Client: The target is the system killer suppression protein from Alphaproteobacteria, or possibly one domain of it: MELDFSSKKLRRQMESEAELKKAFGQLAKPIQMRLGVLANAPTLADVPRTPPERCHELKMNLAGRFAVVLKDNWRLIFRPDHQPVPTKEDGGIDPLRVTAIMIEAVDDYHGK

The starting design is a 63-residue minibinder: SRYIFFQFDKEAARKNYDKFVKPLIEKMKKRGVSDEEIEKALKEIKELLKGDGPIGYFLVRLP

The predicted pose of the binder on its target:
Amino acid sequence: MELDFSSKKLRRQMESEAELKKAFGQLAKPIQMRLGVLANAPTLADVPRTPPERCHELKMNLAGRFAVVLKDNWRLIFRPDHQPVPTKEDGGIDPLRVTAIMIEAVDDYHGK
Amino acid sequence: SRYIFFQFDKEAARKNYDKFVKPLIEKMKKRGVSDEEIEKALKEIKELLKGDGPIGYFLVRLP
Repeated sequence: MELDFSSKKLRRQMESEAELKKAFGQLAKPIQMRLGVLANAPTLADVPRTPPERCHELKMNLAGRFAVVLKDNWRLIFRPDHQPVPTKEDGGIDPLRVTAIMIEAVDDYHGK
Repeated sequence: SRYIFFQFDKEAARKNYDKFVKPLIEKMKKRGVSDEEIEKALKEIKELLKGDGPIGYFLVRLP
């Protein structure tokens, strides 16, 4: 899929191996691997829902956002980058029609 | 702006650089990347090949 970044800082941190390592330390390699999976998937439906990625839609106030697992409780958070967002007849997001995403955060889901 | 994510095996790129970069250049051109940005991307690859580690990657901004 096509990738964009929600901020210049995040884009800067993820633009190279050196910047990833500087910003994220031991998470740098997992982030690089997940970015590769996301970039190579033709659609959001092609992103593995199984380990190690465990791609899933977030709930509640984060509904419409998705996560892939990085390491332990750490996640790469993103959303469909379409206007409007593709939906099924039931109103849910249609992952078969999502071909572009916006990377939003690296976050520790344990809510630190 | 959206980005193309390139990830590559540095050893394979060192073995046959010209054969390695040709399909990358074609992909960038198909996506409307300027010759100036393509040249910057090629310079980035060459710098990555000087560095340690088996895997290189870089981002190319789409117009």

How does it sit on the target?

Consultant: It has no reliable placement, so its contacts are unknown. All structures and binding changes here are computed, not measured.

Client: The first variant has R to Q at position 2 in a loop, Y to F at position 3 in the first strand, and R to F at position 31 in the second helix. Does that favour binding or disfavour it?

Consultant: Disfavours it, by prediction. The binder is still unplaced, so no contacts explain why. The start remains the parent, the best design so far.

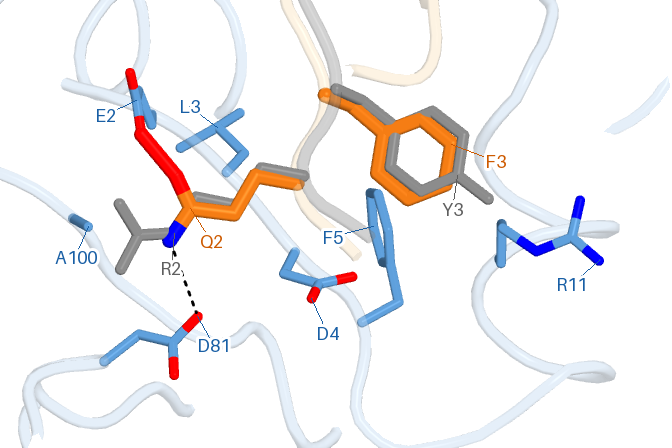
Y to F at position 3 and R to Q at position 2, with old side chains grey, new ones orange, and target E2, F5, R11 and D81 blue. Dashes in these pictures mark polar contacts in a single prediction; the description keeps to bonds found in a majority of the models.

Client: Is Q to I at position 7, in the first strand, with Y to V at position 57, in the second, likely to gain or lose affinity?

Consultant: It is predicted to lose affinity. Again there is no dependable pose to interpret.

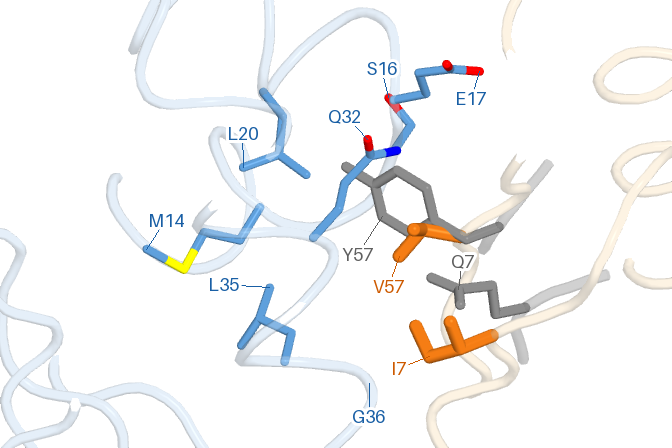
Y to V at position 57 and Q to I at position 7, with target L20, Q32 and G36.

Client: Would R to K at position 31 with Y to F at position 57 make the binder better?

Consultant: Probably, yes, and this becomes the parent. A clear pose emerges: K31 forms a salt bridge with target E2, and F57 rests against target E15, S16, E17, L20 and Q32. Dropping the hydroxyl may make the ring easier to bury, though either substitution could be responsible.

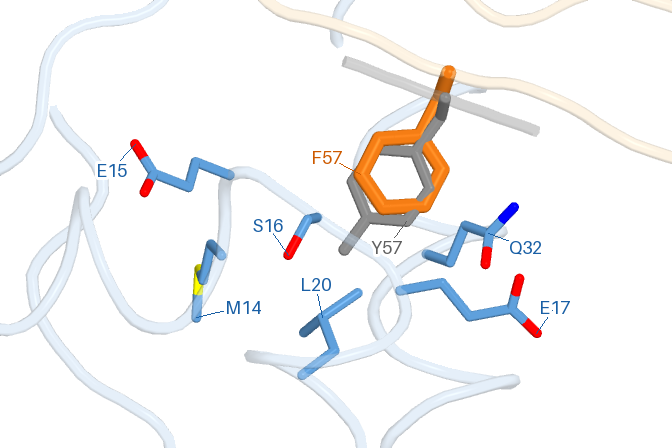
Y to F at position 57, with target E15, S16, E17, L20 and Q32.

Client: Binder Y3 now makes a backbone-to-backbone hydrogen bond with target L3 and lies against target F5 and R11. Does Y to F at position 3 alone favour binding?

Consultant: The prediction disfavours it, and the pose becomes uncertain. Only the hydroxyl is removed, so it seems to matter here, although the contacts show no specific partner for it.

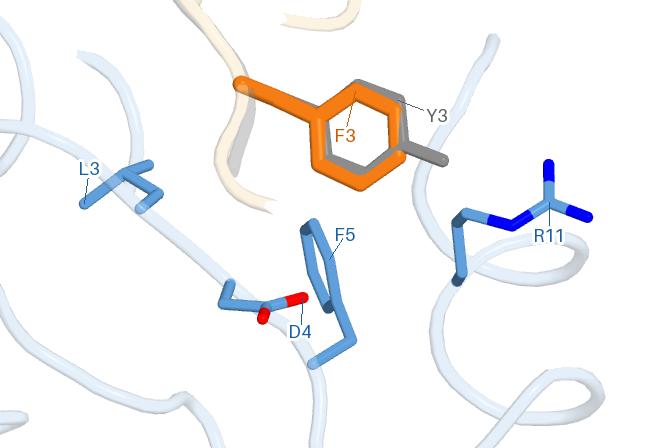
Y to F at position 3, with target L3, F5 and R11.

Client: Assess L to D at position 59. That second-strand leucine touches target F5 and E15.

Consultant: Expect a large loss of affinity, with no settled pose. Aspartate probably fits poorly because it puts a negative charge beside an aromatic ring and a glutamate.

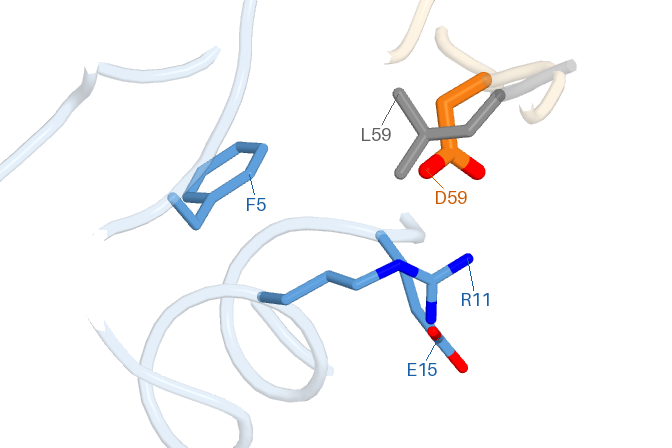
L to D at position 59, with target F5, R11 and E15.

Client: Would S to F at position 1, Y to L at position 3 and L to H at position 62 improve things? Besides changing Y3, this replaces two loop residues: S1 grazes target D4, and L62 contacts target E2.

Consultant: Probably not; it looks far worse and cannot be placed reliably. Losing tyrosine's packing against target F5 and R11 is a plausible cause, but the other substitutions may contribute.

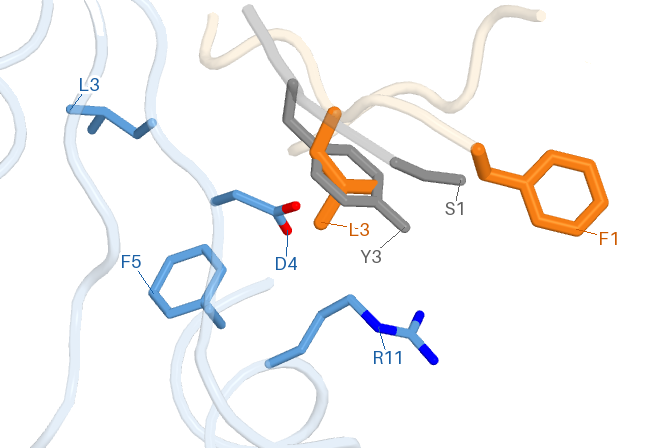
Y to L at position 3 and S to F at position 1, with target D4, F5 and R11.

Client: Does F to P at position 57 with L to S at position 62 favour binding? These replace the ring beside target L20 and the leucine on target E2.

Consultant: The pair strongly disfavours predicted binding and leaves no clear pose. Proline lacks a backbone NH and may distort the strand, while serine offers less packing surface than leucine.

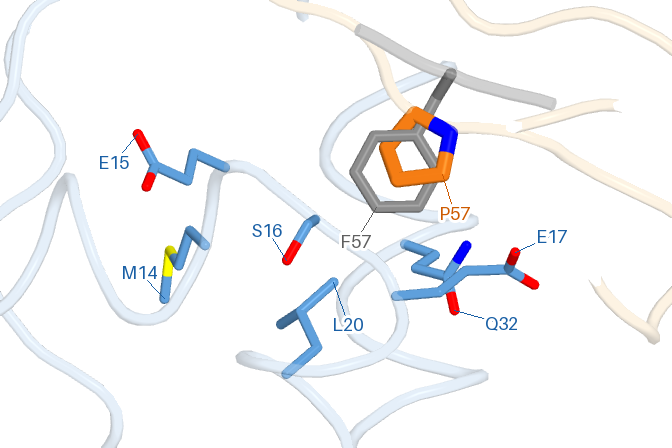
F to P at position 57, with target S16, L20 and Q32.

Client: Is S to R at position 1, where serine only brushes target D4, likely to gain or lose affinity?

Consultant: Likely neither; predicted affinity holds, and the parent stays. R1 hydrogen-bonds to target D4 through its backbone, which may be why the longer side chain adds little.

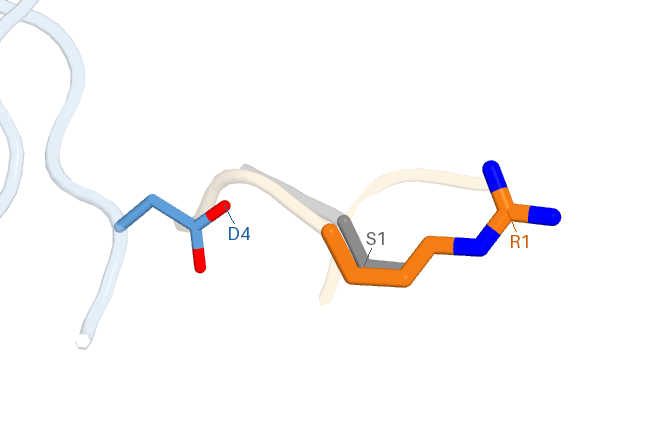
S to R at position 1, with target D4.

Client: Would F to L at position 5, A to G at position 13 and F to M at position 57 make it better? Binder F5, in the first strand, meets target L35, G36 and A39. A13, in the first helix, has no lasting contact, and F57 covers the patch around target L20.

Consultant: Probably, yes, and all three carry forward. L5 fits against target L3, L35 and A39, M57 meets target S16, L20 and Q32, and binder Q7 gains a hydrogen bond to the backbone of Q32. The slimmer hydrophobic side chains may let the strands settle better, though no substitution is isolated.

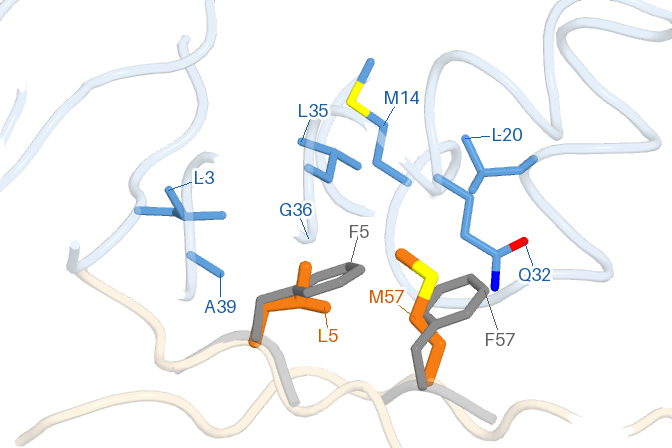
F to M at position 57 and F to L at position 5, with target L3, L20, Q32 and L35.

Client: From those contacts, does going back, with L to F at position 5 and M to F at position 57, favour binding or disfavour it?

Consultant: Disfavours it heavily, in the model. The rings resume their earlier contacts, and Q7 loses its hydrogen bond. Since G13 remains, the previous gain probably comes from L5, M57 or both.

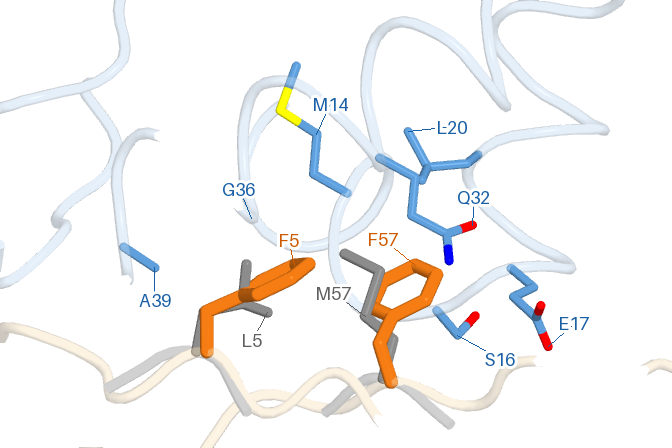
M to F at position 57 and L to F at position 5, with target L20, Q32, G36 and A39.

Client: Assess Q to S at position 7 with K to I at position 31. Q7 bonds to the backbone of target Q32, and K31 pairs with target E2.

Consultant: Predicted affinity falls sharply. Neither new residue keeps a steady contact, and L5 leaves target L3, although binder K10 gains a salt bridge with target E17. Serine is probably too short to reach, and isoleucine has no charge to offer E2.

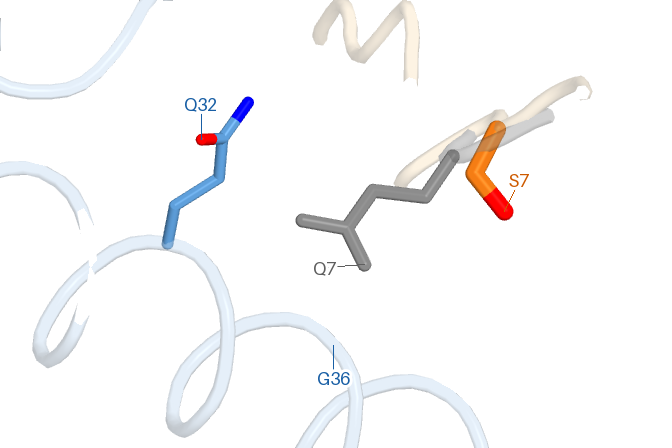
Q to S at position 7, with target Q32 and G36.

Client: Would Q to H at position 7, replacing that same partner of target Q32, make the binder better?

Consultant: Probably, yes, and H7 joins the parent. It keeps the hydrogen bond and adds packing against target Q32 and G36. Glycine leaves room on a helix surface, which the flat ring plausibly fills.

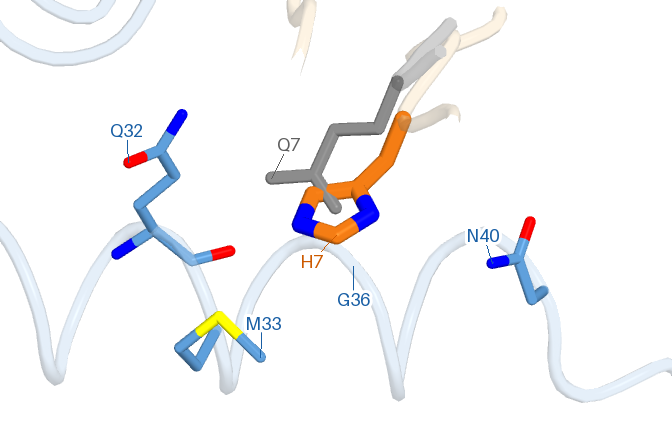
Q to H at position 7, with target Q32, M33 and G36.

Client: Does I to V at position 55 with M to E at position 57 favour binding? In the second strand, I55 touches target Q32, and M57 touches target S16, L20 and Q32.

Consultant: Computed binding is much weaker. V55 still meets Q32 and H7 picks up target M33, but E57 only skims its patch. A carboxylate near target E15, E17 and nonpolar L20 is the likelier culprit.

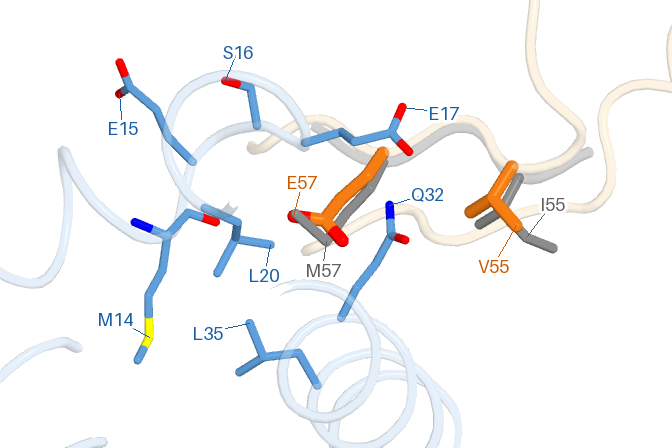
M to E at position 57 and I to V at position 55, with target E15, E17, L20 and Q32.

Client: Assess Y to I at position 3, A to E at position 12 and L to V at position 59. Y3 and L59 now share target F5 and R11, with L59 also on E15. A12, in the first helix, has no stable contact.

Consultant: A large loss of affinity is expected, and the placement turns doubtful. Smaller, beta-branched residues may cover F5 and R11 poorly, though an effect of E12 cannot be excluded.

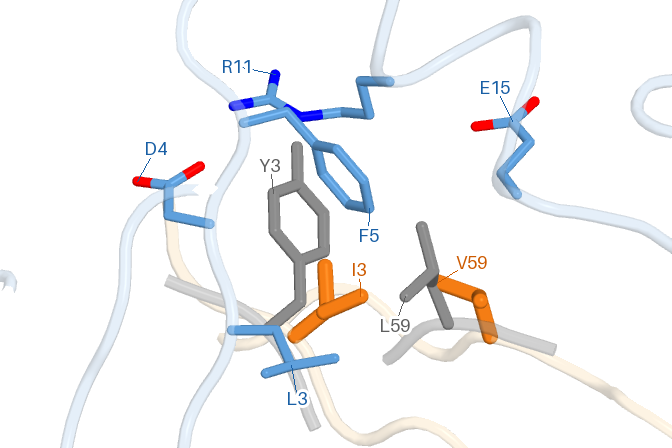
Y to I at position 3 and L to V at position 59, with target F5, R11 and E15.

Client: Would K to A at position 30 with I to Y at position 55 help? K30, in the second helix, makes no persistent contact, while I55 leans on target Q32.

Consultant: Probably, yes, and both are kept. Y55 and H7 now pack against target M33, although H7 loses its hydrogen bond. A30 has no steady contact, so the rings around that methionine are the likelier explanation, though not an isolated one.

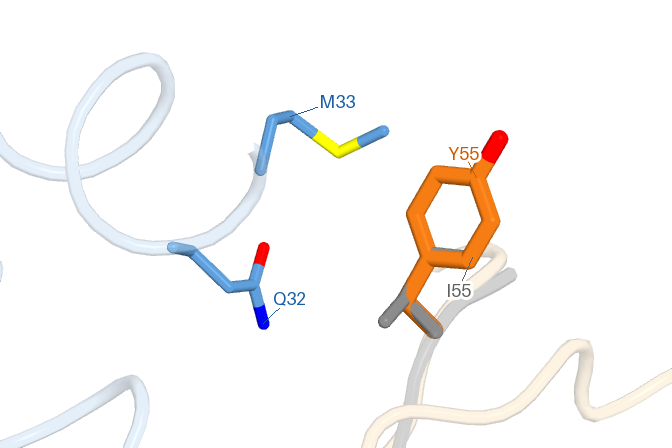
I to Y at position 55, with target Q32 and M33.

Client: Does combining H to M at position 7, Y to H at position 55 and L to R at position 59 favour binding? That replaces both rings on target M33 and the leucine on target F5, R11 and E15.

Consultant: It is predicted to disfavour binding greatly, with no trustworthy pose. Arginine may be repelled by R11, and packing around M33 may suffer too.

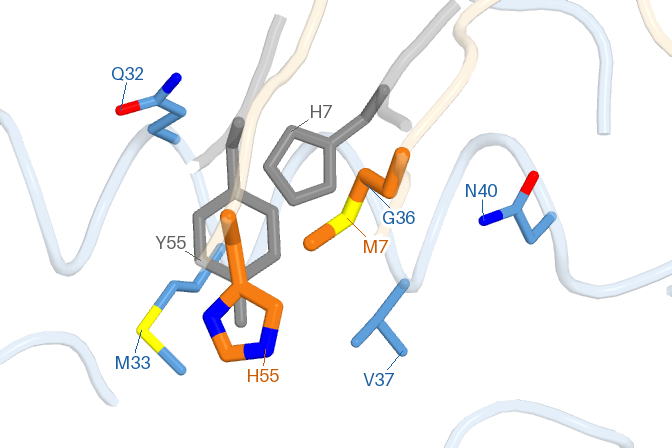
H to M at position 7 and Y to H at position 55, with target Q32, M33 and G36.

Client: Is S to E at position 1 with Y to M at position 55 likely to gain or lose affinity? S1 lightly touches target L3 and D4, and Y55 sits on target M33.

Consultant: Likely to lose it, by prediction, so the parent stands. E1 makes a backbone hydrogen bond to target D4, but M55 only grazes target E17 and Q32. Losing the ring on M33 probably outweighs the new bond.

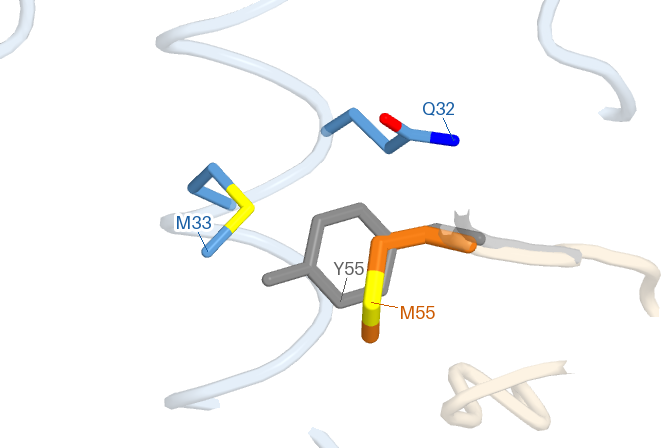
Y to M at position 55, with target Q32 and M33.

Client: Which design is best overall?

Consultant: The one carrying L5, H7, G13, A30, K31, Y55 and M57. It has a confidently modelled interface and is predicted to bind far better than the start: SRYILFHFDKEAGRKNYDKFVKPLIEKMKAKGVSDEEIEKALKEIKELLKGDGPYGMFLVRLP

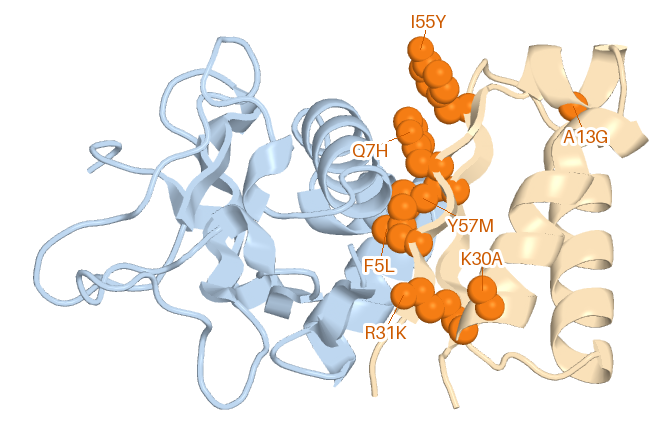
The final complex, with the target pale blue, the binder pale orange and side chains that differ from the start as orange spheres.

Client: What does this target want from a binder?

Consultant: The predictions favour two strands with closely fitting, largely uncharged side chains. Tyrosine at position 3 pairs with the backbone of target L3 and, with leucine at 59, covers target F5 and R11. Leucine at 5 and methionine at 57, taken together, suit the surfaces around target L35 and L20 better than two phenylalanines. Histidine at 7 and tyrosine at 55 supply rings near target G36 and M33. Around target E2, binder R2 and K31 provide salt bridges and L62 adds packing, with R2 also reaching target D81.

The predictions argue against replacing Y3, putting a charge at 59, or placing glutamate or proline at 57. Shortening position 7 and removing the charge at 31 also look unfavourable. Of these warnings, only phenylalanine at 3 and aspartate at 59 rest on single substitutions; the rest are inferred from combined ones.